An arginine on a helix of bacterial chorismate mutase sat in the middle of the site, a positive charge with acidic and hydrophobic neighbours. A nanobody was modelled against this surface and altered in successive rounds, each built on the best version so far, the working design. All structures were computed, as was every verdict on whether a mutation helped, hurt or left binding alone.

Target sequence: MTEENPLLALRDKISALDEKLLALLAERRGLAVEVGKAKLASHRPVRDIDRERDLLERLMTIGKRHNLDAHYITRLFQLIIEDSVLTSKPCCSSI

Starting nanobody: QVQLQESGGGLVQPGGSLRLSCAASGSTSDVVLYGWYRQDPGKGRELVALIWITGYTGYAGSVKGRFTISRDNAKNTVYLEMSSLKPEDTAVYYCNAREIDDSGRKSSFWGQGTQVTVSS

Backbone model:
């Protein structure tokens, strides 16, 4: 494809990345469902506040190494984790 | 660096209520999370409640529905409102702040604690 406008080429690259992001989010959601099933089968507690703290701290550490600020990472993964909880209802929190 | 000072502890009857305060001073720009922890004699510190810089909260199962964590950004103060208190809630309560700097380095800061005693 011959590109006359570098902006169009950059937009195409972003769109390709967005498709990959959605595929990864879908895969993660599937794993969260499986985690929820495993927690129910083993009668484990629904919420583990210590595990959630450790996960989000780890994600913020990784994000900062990639020049992503803590507020951005926190908001992003809070949405993802909330989706995991809703998808795993009625009884399980999945991170 | 951040410095934390707790207040509001005391003696209360079962079923009673208390409000703990944690005043944060110094530089708070790297703080990502505040938490309340509690400690029984001879045991490690138990996480009770968390509040993230986004306002998102989390609670230990043993206090969910009875305790509320909140933050007043203007006062740099974190609160723990405790209701329906039980003898098992008796502990020293500690405020904690966690920082992650621009390089991803983690730091943890503690207050000196405030005693909560639930007894008839």
């Amino acid at each position: 494809m011959t590109e006359e406008n570098p902006l169009l080429a950059l937009r195409d690259k972003i769109s390709a990345l967005d498709e990959k992001l959605l595929a990864l989010l879908a895969e993660r959601r599937g794993l969260a469902v499986e985690v929820g099933k495993a927690k129910l089968a083993s009668h484990r507690p629904v919420r583990d506040i210590d595990r959630e703290r450790d996960l989000l701290e780890r994600l913020m550490t990784i994000g900062k190494r990639h020049n992503l600020d803590a507020h951005y990472i926190t908001r992003l993964f809070q949405l993802i984790i909330e989706d995991s909880v809703l998808t795993s209802k009625p009884c399980c929190s999945s991170i | 660096q951040v410095q934390l000072q707790e207040s509001g502890g005391g003696l209360v009857q079962p079923g009673g209520s208390l409000r703990l305060s944690c005043a944060a001073s110094g530089s708070t720009s790297d703080v990502v999370l505040y938490g309340w922890y509690r400690q029984d004699p001879g045991k490690g510190r138990e996480l009770v409640a968390l509040i993230w810089i986004t306002g998102y909260t989390g609670y230990a199962g043993s206090v969910k529905g009875r305790f509320t964590i909140s933050r007043d950004n203007a006062k740099n103060t974190v609160y723990l409102e405790m209701s329906s208190l039980k003898p098992e809630d008796t502990a020293v309560y500690y405020c904690n702040a966690r920082e992650i700097d621009d390089s991803g380095r983690k730091s943890s800061f503690w207050g000196q604690g405030t005693q909560v005693t639930v007894s008839s």

Residues are numbered sequentially along each chain, without an antibody numbering scheme, and every mutation was in the nanobody. The central arginine was the target's R53. Its helix also presented I49, E52, L56, E57, M60, T61 and K64, while the target's H71, T74, R75, Q78, I81 and E82 formed an adjoining helical surface.

Round 1 combined L33R in CDR1 with Y56W in CDR2. The leucine had rested against the target's R53, and the tyrosine had hydrogen-bonded to its E52 and touched Q78 and E82. The pair was predicted to strengthen binding and became the working design. The new arginine formed a salt bridge with the target's E57 despite lying near R53, while the tryptophan covered its L56, Q78 and I81 and hydrogen-bonded to E82. Either the charge pairing or the broader ring could have been responsible.

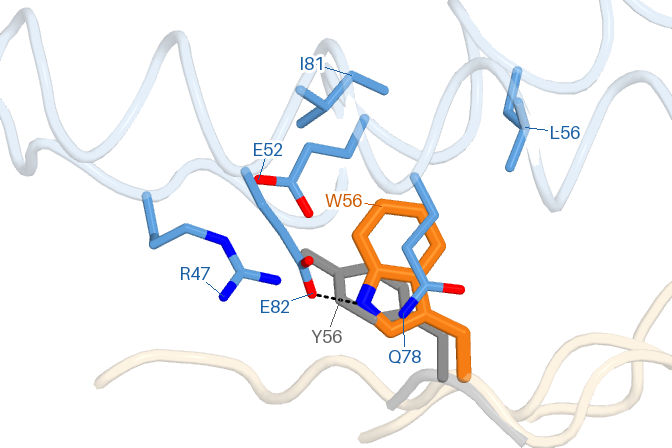
Y56W among the target's E52, L56, Q78, I81 and E82, with the old side chain gray, the new one orange and target residues blue. Dashes in these pictures mark polar contacts in a single prediction; the text goes by what most predictions agree on, which may be fewer bonds.

Round 2 tried W56Y, restoring the tyrosine, with K106Q in CDR3, where the lysine had leaned on the target's E57. Predicted binding was essentially unchanged, and neither mutation was kept. The tyrosine regained its hydrogen bond to the target's E52 and touched L56, and the glutamine bonded to T61 and the backbone of E57. Either aromatic ring appeared workable, though the glutamine may have masked a cost.

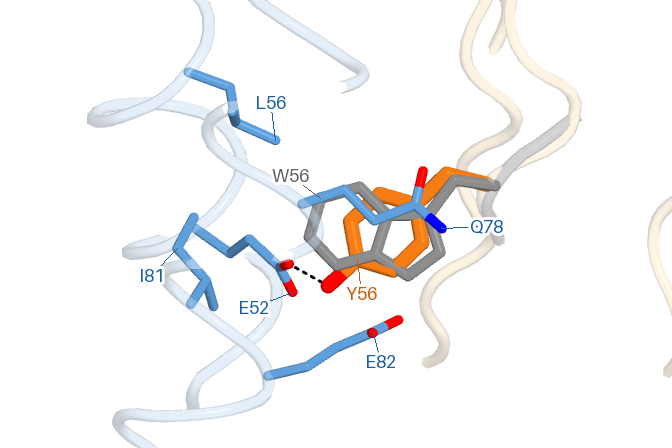
W56Y beside the target's E52, L56, Q78, I81 and E82.

Round 3 paired T54R with R98K. The CDR2 threonine had sat against the target's H71, T74 and R75, and the CDR3 arginine had formed a salt bridge with E57. This variant underperformed in silico. The new arginine left the target's T74 and lay close to R75, while the lysine touched E57 without the bridge. A long side chain may have fitted poorly at position 54, with charge repulsion adding to the cost.

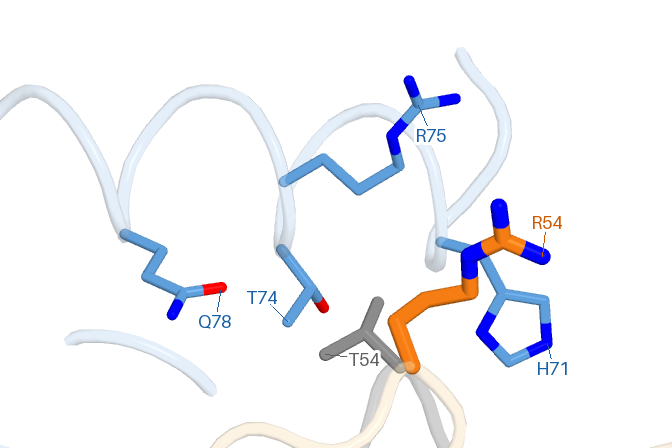
T54R with the target's H71, T74, R75 and Q78.

In round 4, G58S changed a CDR2 glycine that grazed the target's R47 and I49, and R98T removed the arginine paired with its E57. The combination was predicted to be harmless but no improvement, and was set aside. The serine hydrogen-bonded to the target's R47 and E52, and the threonine hardly reached E57. The nanobody's K106 took up a salt bridge to that glutamate, perhaps compensating.

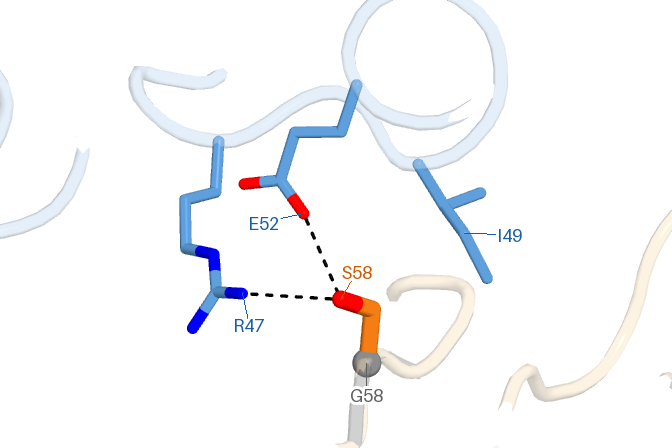
G58S near the target's R47, I49 and E52.

Round 5 introduced V32L, at a CDR1 contact with the target's M60, and L50M, at a CDR2 contact with its I49 and R53. The result was a predicted loss. Both replacements kept those partners, and the methionine also reached the target's E52, but the nanobody's W52 slipped off the target's R53 and E57. Longer side chains may have displaced their neighbours.

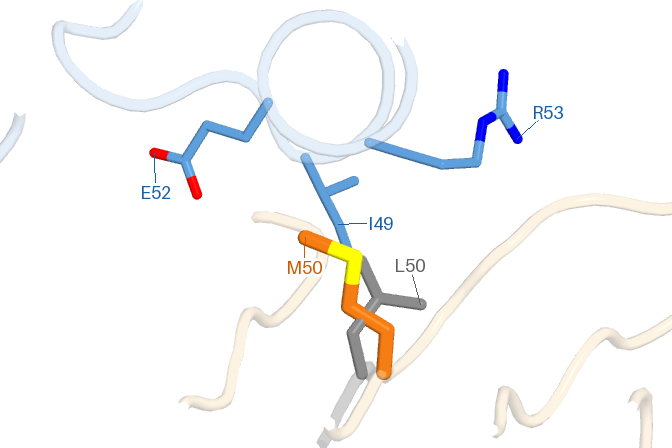
L50M against the target's I49, E52 and R53.

Round 6 made W52Q and T57G in CDR2. The tryptophan had spanned the target's R53, L56, E57, M60 and T74, whereas the threonine only brushed R47. These mutations were expected to reduce affinity. The glutamine retained only the target's L56 and T74, and the glycine gained a backbone hydrogen bond to R47. That bond probably could not replace a broad ring lying across both helices.

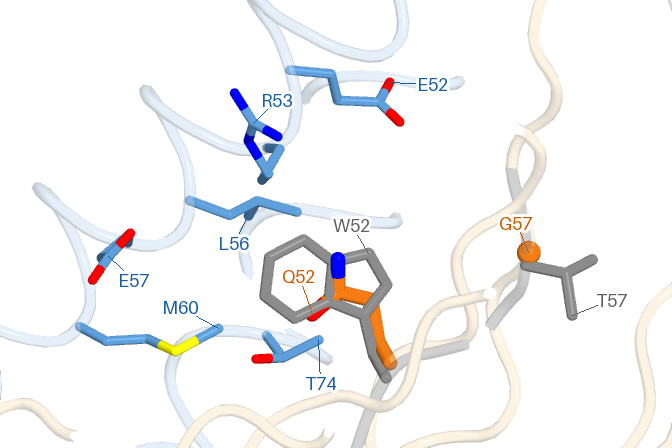
W52Q and T57G, shown with the target's E52, R53, L56, E57, M60 and T74.

Round 7 brought together V32F, again beside the target's M60, and W56Q, replacing the ring over its L56, Q78 and I81. Binding was predicted to weaken. The phenylalanine added contact with the target's E57, and the glutamine kept the hydrogen bond to E82 but let go of L56 and I81. Lost hydrophobic cover was a plausible cause, as was extra bulk at position 32.

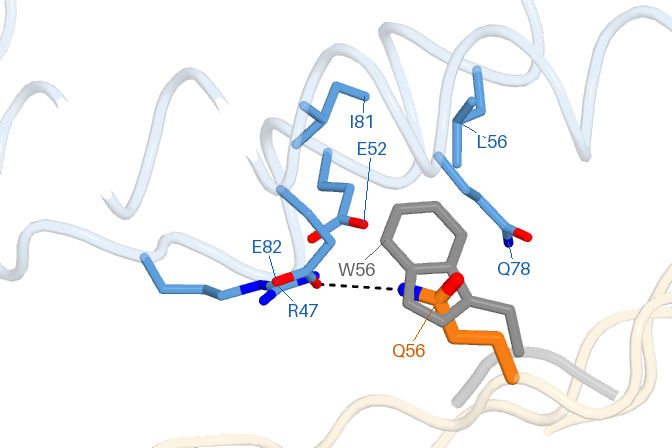
W56Q among the target's E52, L56, Q78, I81 and E82.

Round 8 combined R33L, removing a salt bridge to the target's E57, with W52G, removing the ring between its R53, M60 and T74. The predicted loss was large. No reliable binding arrangement emerged, so new contacts could not be read. Since the starting design had accommodated leucine at position 33, the missing tryptophan was the likelier cause.

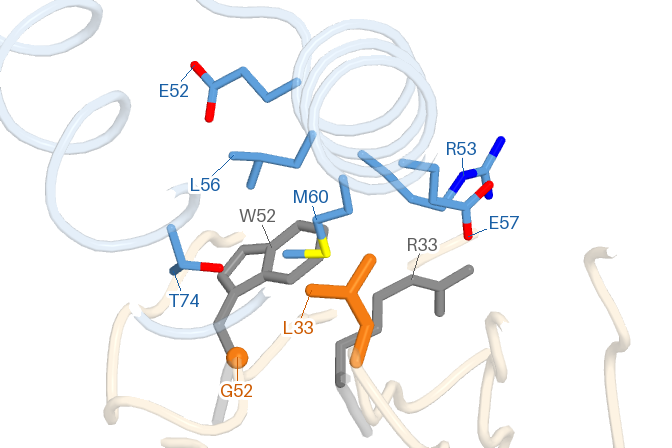
W52G and R33L with the target's R53, L56, E57, M60 and T74.

Round 9 tested T54E, at the threonine facing the target's H71, T74 and R75, with D101R, at a CDR3 aspartate that scarcely met K64. The pair was predicted to be harmful. The glutamate kept the threonine's partners and hydrogen-bonded to the target's H71, and the arginine stayed peripheral, but neighbouring nanobody residues lost contacts. With both charges now tried at position 54, length seemed a better explanation than charge alone.

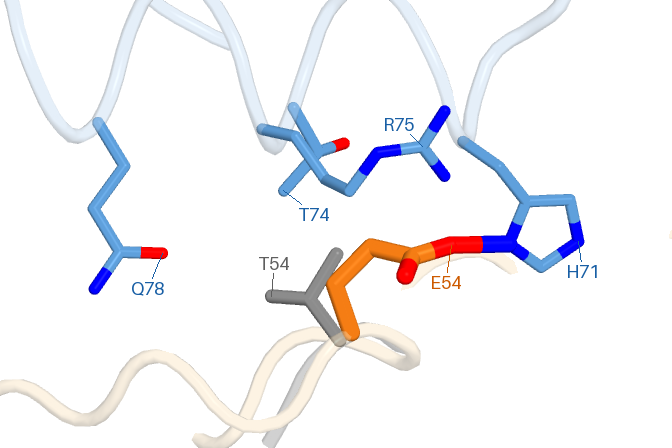
T54E beside the target's H71, T74, R75 and Q78.

In round 10, W56S replaced the ring over the target's L56, Q78 and I81, and G104L changed a CDR3 glycine at the fringe of its T61 and K64. The variant underperformed the working design in silico. The serine offered only a hydrogen bond to the target's Q78, while the leucine settled against T61, K64 and R65. As in round 7, uncovering the hydrophobic patch probably cost more than was gained elsewhere.

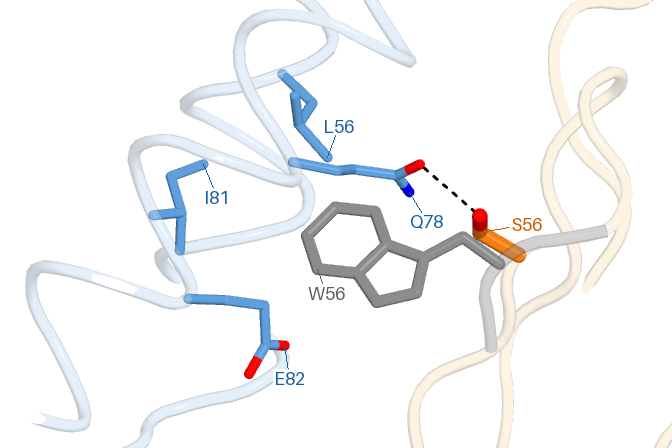
W56S with the target's L56, Q78, I81 and E82.

Round 11 used R33K and W52K, exchanging the arginine paired with the target's E57 and the tryptophan spanning its R53, L56 and M60. Affinity was expected to fall sharply. The complex could not be modelled with confidence. A lysine at position 33 preserved the charge, but one at position 52 could hardly mimic a flat ring, which again pointed to the tryptophan.

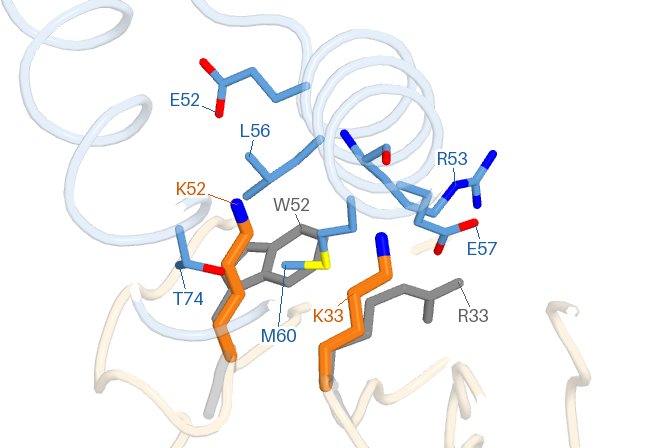
W52K and R33K, overlaid on the earlier design's pose, with the target's R53, L56, E57, M60 and T74.

Round 12 made Y59F in CDR2 and D101L in CDR3, where the old residues had only skimmed the target's I49 and K64, respectively. The predicted effect was neutral, and the working design stood. The replacements were just as marginal, suggesting that neither position contributed much.

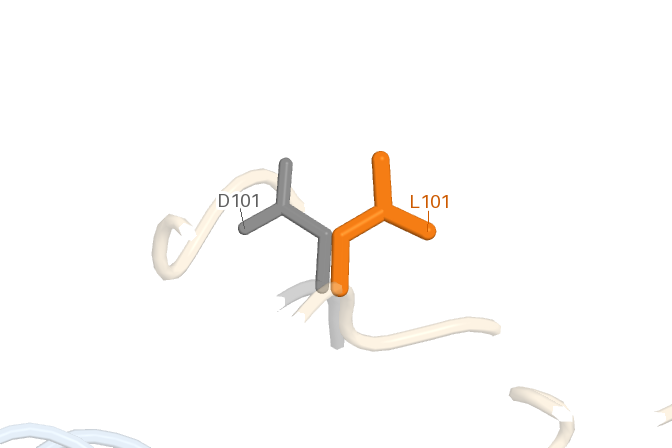
D101L, with no target residue near enough to be drawn.

Round 13 joined R33D to W56Y. The arginine had bridged to the target's E57 from beside R53, and the tryptophan had covered its L56, Q78 and I81. A predicted loss followed. The aspartate formed a salt bridge with the target's R53, but the tyrosine touched only Q78, and the nanobody's W52 lost the target's E57 and M60. Because tyrosine had been tolerated in round 2, the charge reversal was the likelier culprit, perhaps by shifting the surrounding packing.

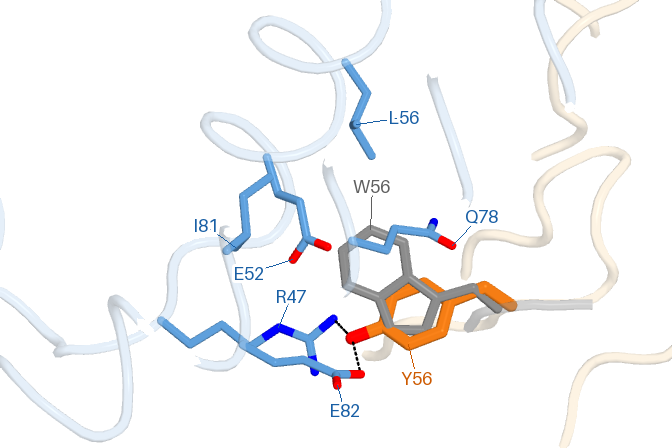
W56Y near the target's E52, L56, Q78, I81 and E82.

Round 14 combined I53L, at a CDR2 contact with the target's A70 and H71, with R98K, at the arginine bridging to its E57. This variant outperformed the working design in silico and replaced it. The leucine kept the same partners, the lysine touched the target's E57 without a salt bridge, and the nanobody's D102 paired with the target's K64. That pairing had also appeared in unhelpful variants, so the contacts did not explain the gain. The result did cast further suspicion on T54R in round 3.

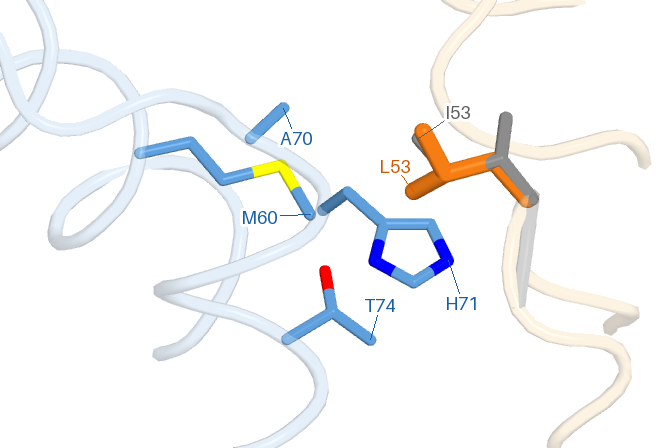
I53L with the target's M60, A70, H71 and T74.

Round 15 tried W52E, at the ring spanning the target's R53, L56, E57, M60 and T74, together with T54Q, at the threonine on its H71 and T74. Binding was predicted to weaken greatly, and no trustworthy pose was found. A glutamate might have seemed a match for the target's R53, but like the other replacements it probably could not supply the tryptophan's surface. The longer glutamine may have compounded the loss.

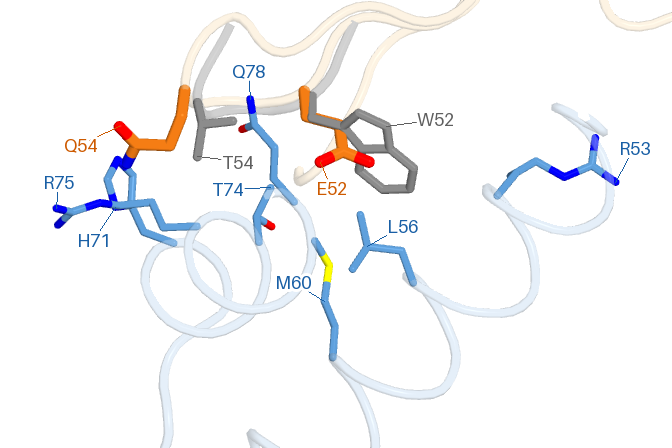
W52E and T54Q, overlaid on the earlier design's pose, with the target's R53, L56, M60, H71, T74 and R75.

Round 16 made I100M and K106L in CDR3. The isoleucine had lain against the target's E57, M60 and K64, and the lysine against E57. The pair was expected to enhance affinity and was carried forward. The methionine stayed on the target's M60 and K64 and the leucine on E57, while the nanobody's K98 gained a salt bridge to E57 and its D102 lost the one to K64. Removing a competing positive charge may have freed K98 to pair, though neither mutation was tested alone.

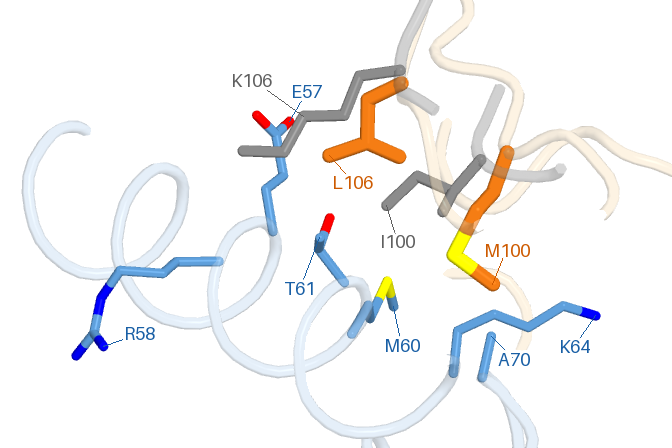
I100M and K106L with the target's E57, M60, T61 and K64.

Round 17 paired L50F with L53D. The first leucine had contacted the target's I49 and R53, and the second its A70, H71 and T74. The outcome was a large predicted loss, with no dependable model of the complex. The phenylalanine may have crowded its site, echoing the methionine in round 5, or the aspartate may have suited a nonpolar contact poorly.

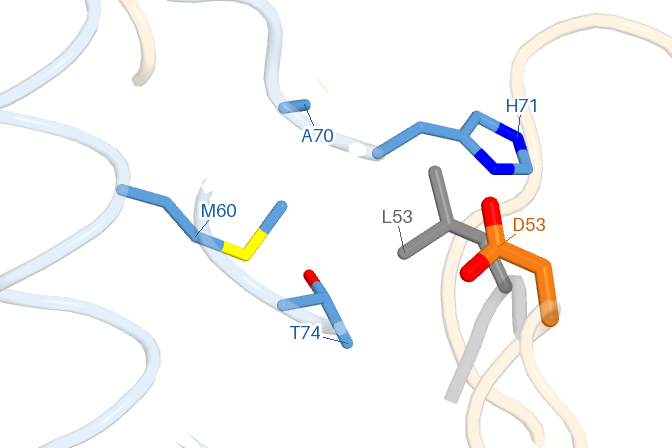
L53D beside the target's M60, A70, H71 and T74.

The best design overall came from round 16 and carried L33R, I53L, Y56W, R98K, I100M and K106L. It represented a large predicted gain over the start, although its modelled interface was only moderately confident.

Final nanobody: QVQLQESGGGLVQPGGSLRLSCAASGSTSDVVRYGWYRQDPGKGRELVALIWLTGWTGYAGSVKGRFTISRDNAKNTVYLEMSSLKPEDTAVYYCNAKEMDDSGRLSSFWGQGTQVTVSS

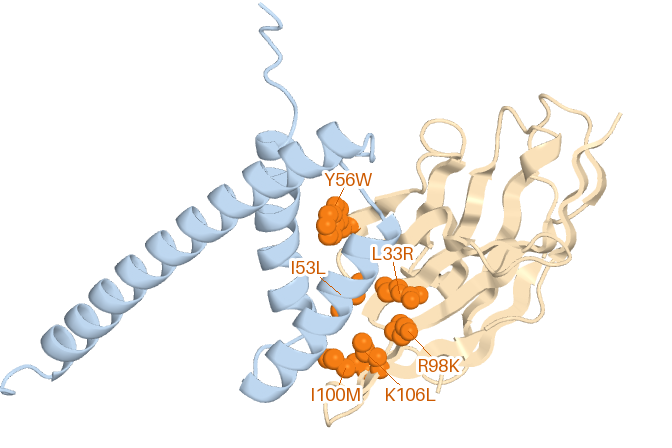
The whole final complex, with the target pale blue, the nanobody pale orange and side chains differing from the start as orange spheres.

The predictions favored, above all, tryptophan at nanobody position 52, lying across the target's R53, L56, E57, M60 and T74. They also favored an aromatic ring at position 56 over the target's L56 and Q78, and positive charge toward its E57, supplied by the nanobody's R33 and, less critically, K98. Around these, the preferred nanobody side chains were compact at 32 and 54, leucine at 50 and 53, and hydrophobic at 100 and 106. Positions 59 and 101 appeared tolerant.

Since mutations always came in pairs, individual preferences remained inferences. On that basis, the predictions argued against replacing the nanobody's W52, putting nonaromatic polar residues at 56, enlarging 32, 50 or 54, and placing acids at 33 or 53. An added hydrogen bond or salt bridge was a poor trade when the central packing suffered.